Interviewer: The target is a luciferase-like domain-containing protein from Streptomyces, and the binder is a 91-residue minibinder.
Target sequence: MPGSTTGALAPVTAEELDERVATYRRLAEGRKEPAELNVLIQMVAVTEDREGAVRPMLPHVPHLSLEQALELPILLTGTLDEIVDQVRRQRERYGFSYLTVLEPYMEAFAPVIAALRGE
Starting binder sequence: SAFRFINAVITQEFDEDKNEVKVTVEVTDPDTGKRAKGSATINADDTDEMIIKIKGGKLYVNTASGVTEAPLDEDTDDSDLEVTFLRYKLN

Backbone model:
């Protein structure tokens, strides 16, 4: 998904991502080979305590409340079932073709991949 | 613990005639503002999972068929930037 900038950036909120997807779809009308959409996941935490997993991130996003941070589409937190459900909801909401995960979270993401393949 | 943002834009452009996908990757380190950008072309049949790495001034895309290596754009060739992604196709 296009949208890069230079320098320090705030994470894309769910509402900002809605707007980017809407813009992409409008601009992609009539293009022969449109780019497929992707999201970069900044954290995967399999846990019963989503708030505990997200709280260390808050100093990096001082303009967001904990409640707003929990809803960031770039964070996958919760039990395995909750994370899988979140990916399915994001796929429906945004129409992502790909999900991209940074190397430190690849191991945590593996069971999510397995569950998604079993669809 | 140590949470760190990496800003990345990853796009794929499908060439139906050649059955190829051009993967373009642009990464920005938000702490320093340093950027790296590059593109690699892979077989479109190998897009289910890929490992994308920027290291040593090069872009690597590893798929089931092997590793494709490409140079980074000249103005972004900074050997200090190193990042690895797993890219997974959603059903």
């Amino acid at each position: 998904m296009p949208g890069s900038t230079t320098g320090a950036l705030a994470p894309v909120t769910a509402e900002e991502l809605d707007e980017r997807v809407a813009t992409y779809r409008r601009l992609a009308e009539g293009r022969k080979e449109p780019a497929e959409l992707n999201v970069l996941i900044q954290m995967v935490a399999v846990t019963e305590d989503r708030e505990g997993a997200v709280r260390p991130m808050l100093p990096h996003v001082p303009h967001l409340s904990l409640e707003q941070a929990l809803e960031l589409p770039i964070l996958l937190t919760g039990t395995l079932d909750e994370i899988v459900d979140q990916v399915r909801r994001q796929r429906e909401r945004y129409g992502f073709s790909y999900l991209t995960v940074l190397e430190p979270y690849m191991e945590a993401f593996a069971p999510v991949i397995a569950a998604l393949r079993g669809e | 613990s140590a949470f760190r943002f990496i800003n990345a834009v990853i796009t794929q452009e499908f060439d139906e005639d050649k059955n190829e996908v051009k993967v373009t990757v642009e990464v920005t380190d938000p702490d320093t503002g340093k950027r790296a950008k590059g593109s690699a072309t892979i077989n479109a049949d190998d897009t289910d999972e890929m490992i994308i790495k920027i290291k040593g001034g090069k872009l690597y895309v590893n798929t089931a068929s092997g590793v494709t290596e490409a140079p980074l754009d000249e103005d972004t060739d900074d050997s200090d930037l190193e990042v690895t992604f797993l890219r997974y196709k959603l059903n």
Every structure and every ranking discussed here is a model's prediction about the interface, not something measured in a laboratory. Trial 1 makes the substitution F5N, in a loop near the binder's start. How does it rank?

Designer: About level with the starting design, which stays the incumbent. F5 lies against the target's P11, Q42, M57, H60, V61 and I74. N5 only grazes L9, P11 and Q42, and the backbone hydrogen bond from the binder's N91 to the target's R91 disappears too. A small polar side chain can't fill the space of a phenyl ring, yet the calculation charges little for it, so this contact is probably not decisive.

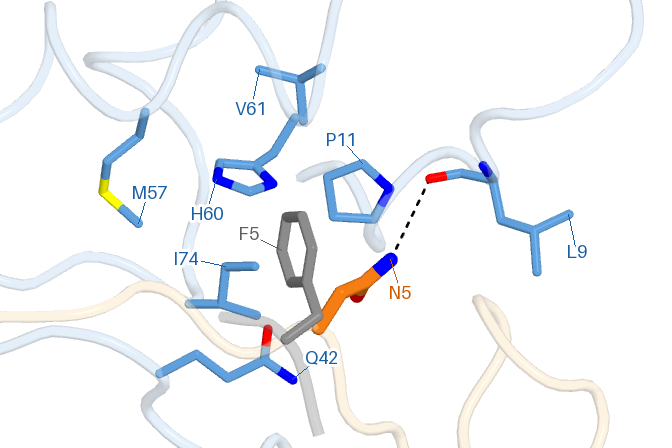
F5N, with the old side chain in gray, the new one in orange and the target's L9, P11, Q42, M57, H60, V61 and I74 in blue. Only one of the repeated predictions is pictured each time, with dashes for its possible hydrogen bonds; a bond that most other predictions lack is treated as absent in the text.

Interviewer: Trial 2 joins three substitutions at the far end of the binder: T84N + R87G + L90I. The first two are on strand 7, the third in the loop after it. What happens?

Designer: The trio is strongly disfavored by the calculation, ranking far lower, so the incumbent stays. Before, T84 pairs backbone to backbone with the target's E103, R87 hydrogen-bonds to N38 and lies along Y98 and T100, and L90 covers R91, F96, Y98 and L99 while its backbone pairs with S97. Afterwards the model can't place the binder with any confidence. Glycine removes a whole side chain at 87, which may contribute, but nothing here separates the three.

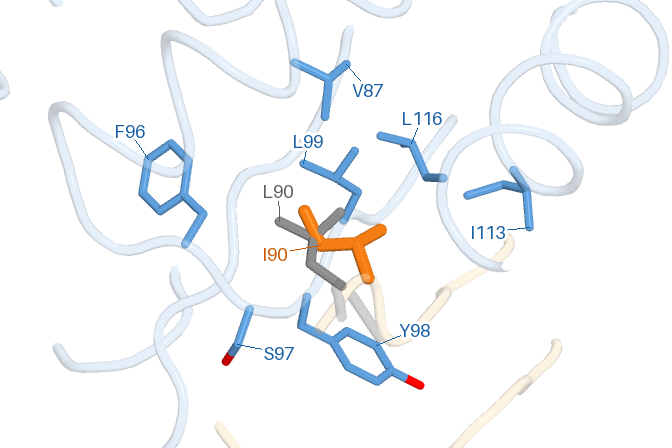
L90I, with the target's V87, F96, S97, Y98, L99, I113 and L116.

Interviewer: Trial 3 is S1G, at the very first residue. Does the incumbent change?

Designer: No, the two rank about the same. Neither S1 nor G1 has a lasting contact with the target, which probably explains the result. There are small differences elsewhere: the binder's T47 gains a backbone hydrogen bond to the target's Y98, R87 no longer rests on N38, and the binder's E16 is no longer close to the target's like-charged E33.

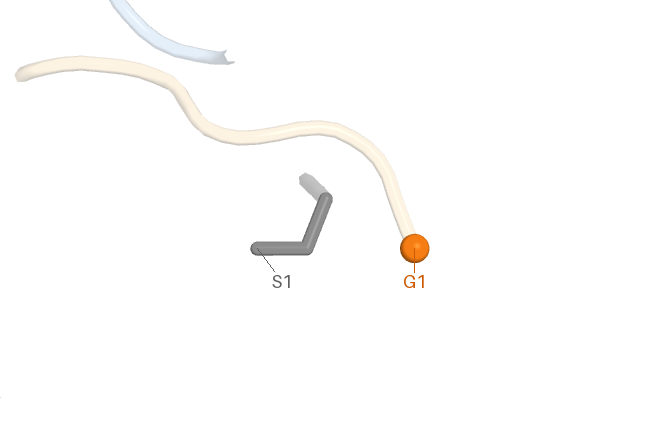
S1G, with the old binder laid onto the new pose and no target residue close enough to be drawn.

Interviewer: Trial 4 goes to another loop phenylalanine, with F3L. What does the smaller side chain do?

Designer: It ranks level, and the incumbent is kept. F3 sits against the target's Q42, M57 and H60, with a backbone hydrogen bond to H60. L3 moves to P56 and M57, without that bond, and the neighboring F5 loses its touch on V61. Leucine is still hydrophobic, which suits M57 and may be why the change costs so little.

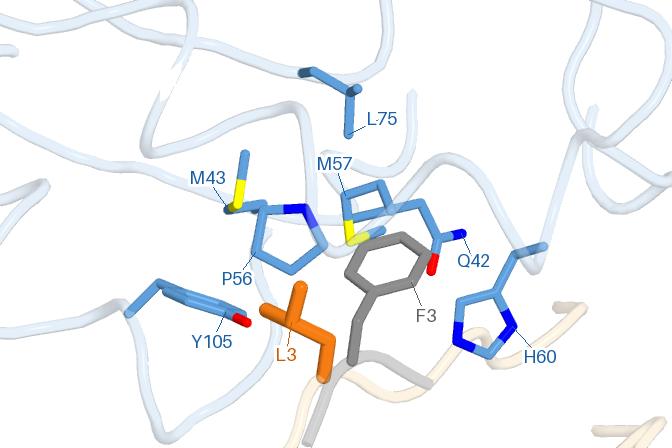
F3L, with the target's Q42, M43, P56, M57, H60, L75 and Y105.

Interviewer: Trial 5 is T47S, in a loop facing the target's Y98. Which one ranks higher?

Designer: Neither; they are about equal, so the incumbent stands. T47 makes only light contact with Y98, whereas S47 forms a backbone hydrogen bond to it. The binder's L86 also reaches the target's I113, and E16 is no longer near E33. Threonine and serine are both small hydroxyl residues, so a similar ranking is no surprise.

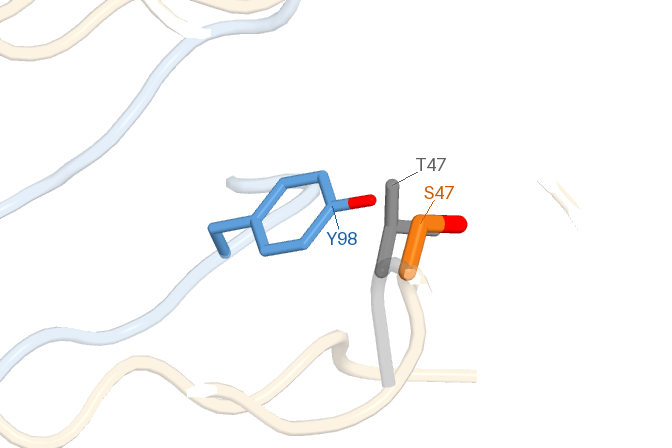
T47S, with the target's Y98.

Interviewer: Trial 6 combines F3H + R4L + E26L, two in the first loop and one on strand 2. How does the set fare?

Designer: It neither gains nor loses noticeably, and the incumbent remains. H3 has no lasting contact, but L4 takes up the place F3 held against the target's Q42, M57 and H60, where R4 had only brushed Q42. Residue 26 doesn't meet the target in either form. The binder's pose shifts, and F5 now reaches A10. One hydrophobic side chain may be standing in for another, though the trial can't separate the three effects.

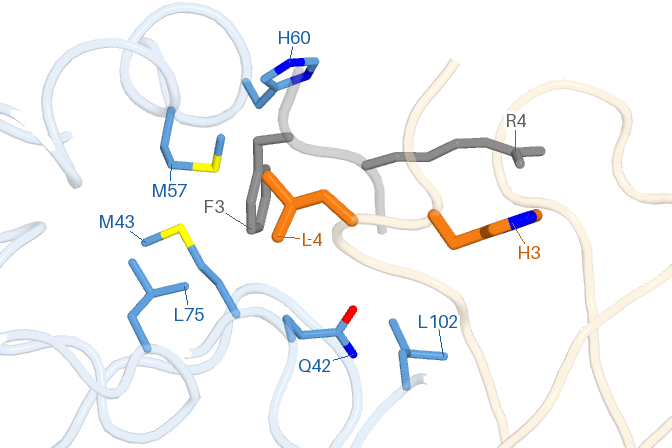
F3H and R4L, with the old binder laid onto the new pose and the target's Q42, M43, M57, H60, L75 and L102.

Interviewer: Trial 7 returns to strand 7 with R87H alone. What is the verdict?

Designer: It is favored by the calculation, and the design with H87 becomes the incumbent. R87 hydrogen-bonds to the target's N38 and rests on N38, Y98 and T100. H87 still lies against N38 and Y98, but its hydrogen bond goes to T100. An aromatic ring that can also hydrogen-bond plausibly suits a spot beside a tyrosine and a threonine. There are losses elsewhere: F5 leaves V61 and I74, and Y88 no longer rests on R117.

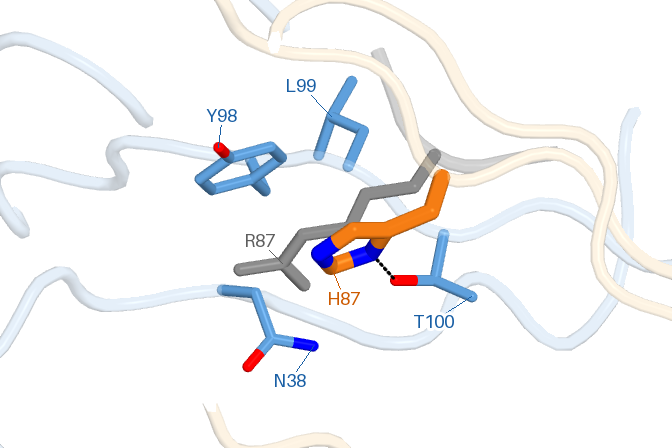
R87H, with the target's N38, Y98, L99 and T100.

Interviewer: Trial 8 tests position 5 again, now with F5I on the H87 design. Does it move the ranking?

Designer: Hardly at all, so the incumbent is unchanged. F5 touches the target's P11, Q42, M57 and H60; I5 keeps H60 and adds L9. As with asparagine earlier, a smaller side chain here loses contacts without a clear penalty, which again suggests that this position is tolerant.

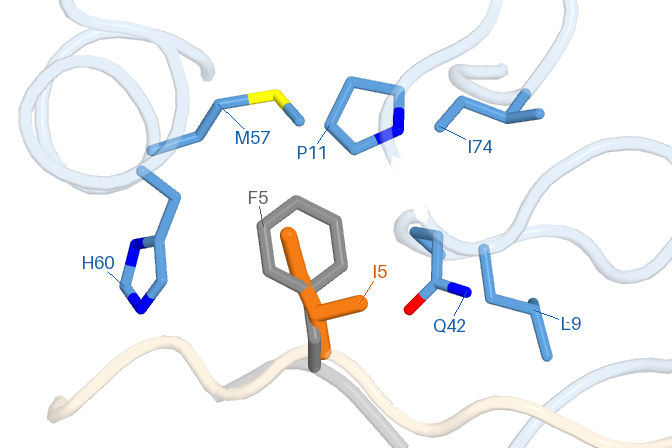
F5I, with the target's L9, P11, Q42, M57, H60 and I74.

Interviewer: And trial 9, F3S, which puts a small polar residue at position 3?

Designer: It also ranks about even, and the incumbent holds. F3 now spans the target's Q42, M43, P56, M57 and H60, while S3 keeps only M57. Serine is too small to cover that patch, so the level ranking suggests that the interface doesn't depend heavily on this side chain.

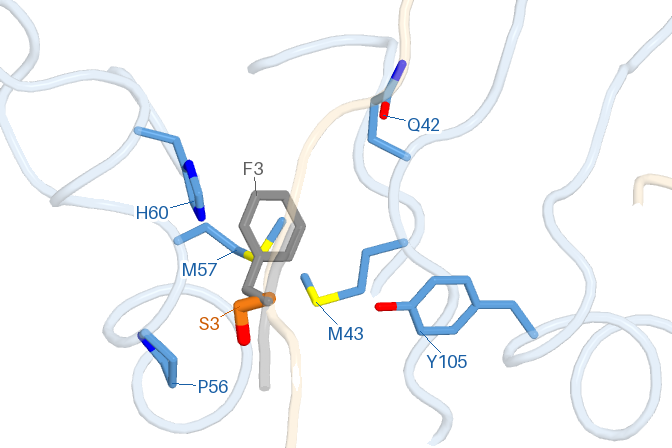
F3S, with the target's Q42, M43, P56, M57, H60 and Y105.

Interviewer: Trial 10 is K55R, on strand 4. What does the calculation say?

Designer: No real difference, and no new incumbent. Neither side chain meets the target, and both are positively charged, so little should change. The model does show F3 regaining its backbone hydrogen bond to the target's H60 and F5 touching V61, but these shifts don't alter the ranking.

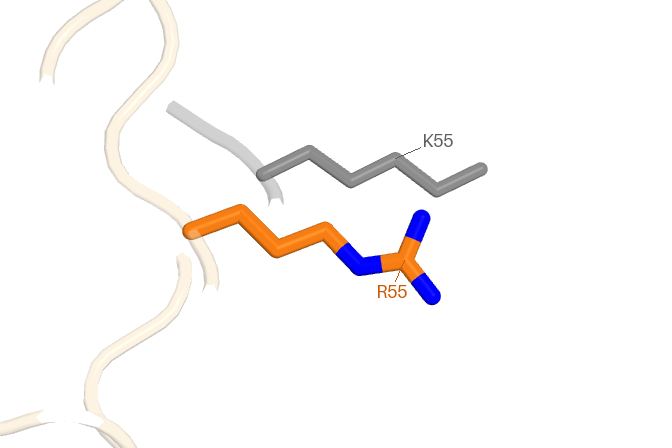
K55R, with no target residue close enough to be drawn.

Interviewer: Trial 11 takes the hydroxyl off a strand 7 tyrosine: Y88F. Better or worse?

Designer: Neither; it ranks alongside the incumbent, which is retained. Y88 pairs backbone to backbone with the target's L99, rests on I113 and hydrogen-bonds to R117. F88 keeps the pairing and I113, loses the bond to R117, and gains contact with L99 and F109. A lost polar contact and added hydrophobic contact may roughly cancel.

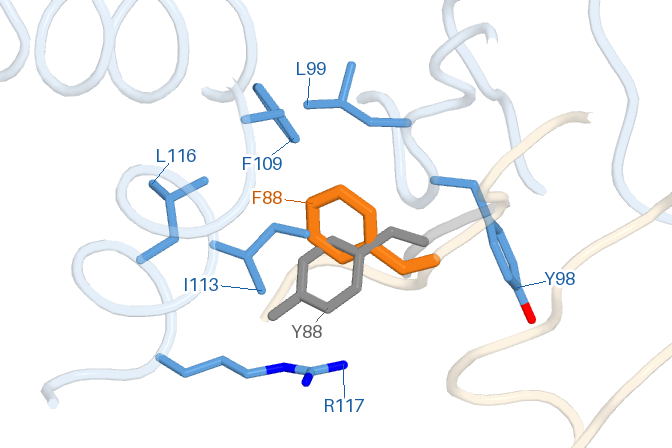
Y88F, with the target's Y98, L99, F109, I113, L116 and R117.

Interviewer: Trial 12 is V9D, on strand 1, near the target's first loop. How does a charge do there?

Designer: It ranks higher, and V9D joins R87H in the incumbent. The contacts are slight either way: V9 grazes the target's T5, and D9 grazes T6 and G7. They don't fully explain the gain. One inference is that a polar side chain is more at home than valine beside a loop rich in serine and threonine.

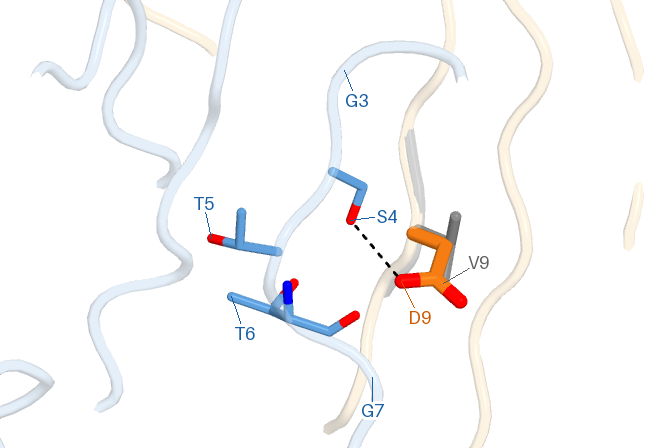
V9D, with the target's G3, S4, T5, T6 and G7.

Interviewer: Trial 13 removes a strand 7 side chain altogether, with L86G. What is the effect?

Designer: The ranking stays about the same, and so does the incumbent. L86 rests on the target's M106 and F109. G86 loses both but keeps the backbone pairing with V101. Meanwhile the binder's Q12 settles on Y98, D48 gains a backbone hydrogen bond to R117, and Y88 touches V101 but loses its bond to R117. The retained pairing may matter more here than the side chain.

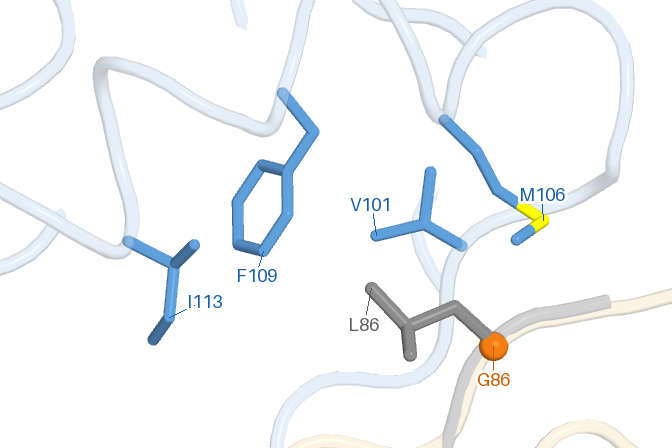
L86G, with the target's V101, M106, F109 and I113.

Interviewer: Trial 14 is Q12E, a strand 1 change from neutral to negative. Does the calculation accept it?

Designer: No, it is disfavored, and the incumbent stays. Q12 hydrogen-bonds to the target's Y98. E12 keeps that bond and also rests on Y98, but it now sits close to the target's E36. Two negative charges repel, which is the likely reason for the lower ranking.

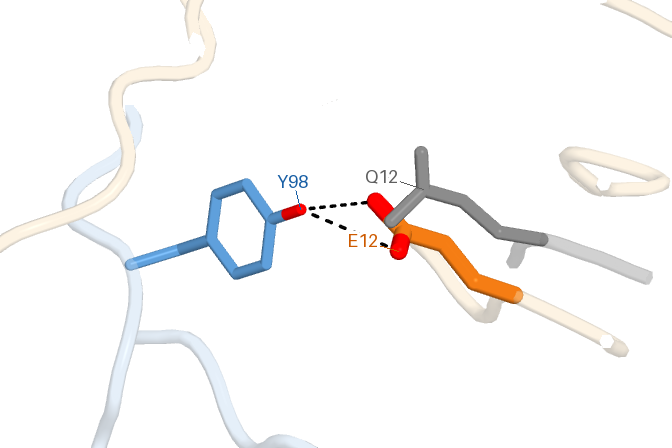
Q12E, with the target's Y98.

Interviewer: Trial 15 brings N7D + F85L + Y88W together, the first on strand 1 and the others on strand 7. Where does it land?

Designer: Above the incumbent, so all three are carried forward. N7 grazes the target's L9 and L40; D7 grazes T6, G7 and L40. L85 holds the same T100 and L102 that F85 did. W88 keeps the backbone pairing with L99, gives up the bond to R117, and spreads over F109, I113 and L116. That larger aromatic surface on a hydrophobic patch is an attractive explanation, but the trial doesn't isolate it.

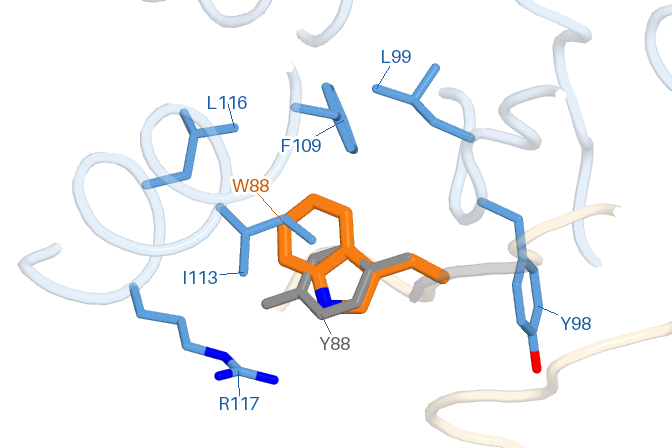
Y88W, with the target's Y98, L99, F109, I113, L116 and R117.

Interviewer: Trial 16 revisits position 85 with L85N. What does that do?

Designer: It ranks far lower, and the incumbent is kept. N85 touches the same target residues as L85, T100 and L102, so the contact list alone doesn't show the problem. The likely reason is polarity: leucine suits the hydrophobic L102, and asparagine's amide doesn't.

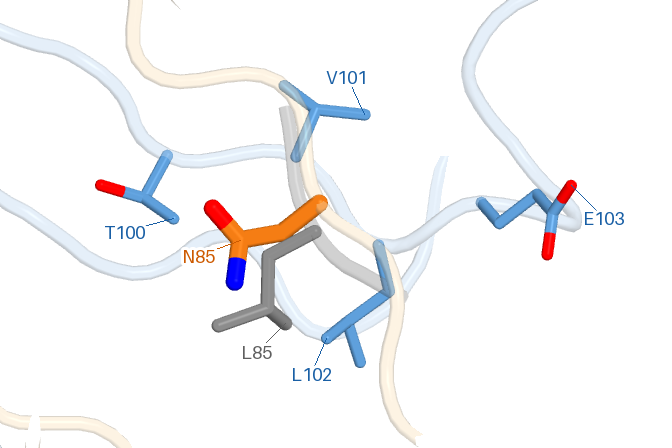
L85N, with the target's T100, V101, L102 and E103.

Interviewer: Trial 17 is F3Y, adding a hydroxyl at position 3. How does it compare?

Designer: It is disfavored, and the incumbent stays. F3 rests on the target's Q42, M43, M57 and H60; Y3 lies on M43, P56 and M57. The pose shifts, and Q12 loses its contact with Y98. Polarity alone can't be the reason, since F3S ranks level, so the cause remains unclear.

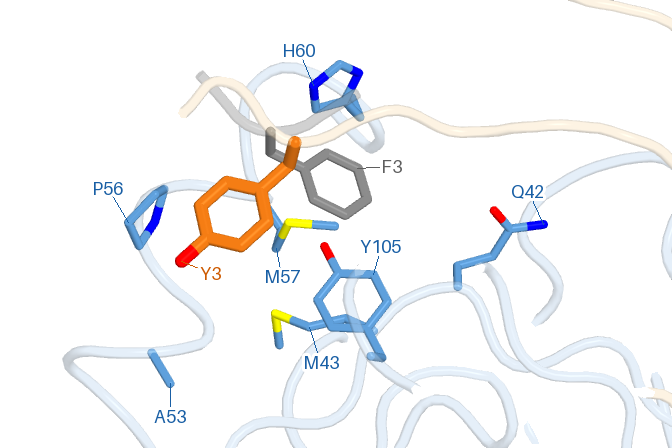
F3Y, with the target's Q42, M43, A53, P56, M57, H60 and Y105.

Interviewer: Which design stands at the end?

Designer: The trial 15 design, carrying N7D, V9D, F85L, R87H and Y88W. It ranks far higher than the starting design, and its interface is modelled with confidence.
Final binder sequence: SAFRFIDADITQEFDEDKNEVKVTVEVTDPDTGKRAKGSATINADDTDEMIIKIKGGKLYVNTASGVTEAPLDEDTDDSDLEVTLLHWKLN

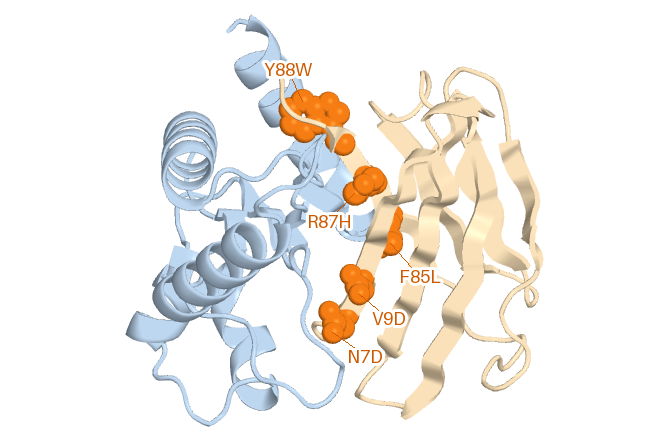
The whole final complex, with the target in pale blue, the binder in pale orange and the side chains that differ from the start as orange spheres.

Interviewer: So what does this target want from a binder?

Designer: The predictions favor building around strand 7 and the loop after it. There, the backbones of T84, L86, W88 and L90 pair with the target's E103, V101, L99 and S97. Position 85 needs a hydrophobic side chain against L102: leucine serves, and asparagine is heavily disfavored. Position 87 favors histidine, beside Y98 and T100. Position 88 accepts tyrosine or phenylalanine, and tryptophan belongs to the best set, though its own share is unproven. Position 86 tolerates even glycine.

On strand 1, position 12 wants a neutral polar residue that reaches Y98; a negative charge there faces E36. In the final model, the binder's K89 forms a salt bridge with that same E36, and its E49 forms one with R117, so charges should oppose the target's. Aspartate is favored at 9, where the final model shows a hydrogen bond to S4. At 7 it arrived with other changes, so its value is less certain.

Positions 3 and 5 are forgiving of smaller side chains, but tyrosine at 3 is best avoided. Changes at 1 and 55, away from the target, bring no gain.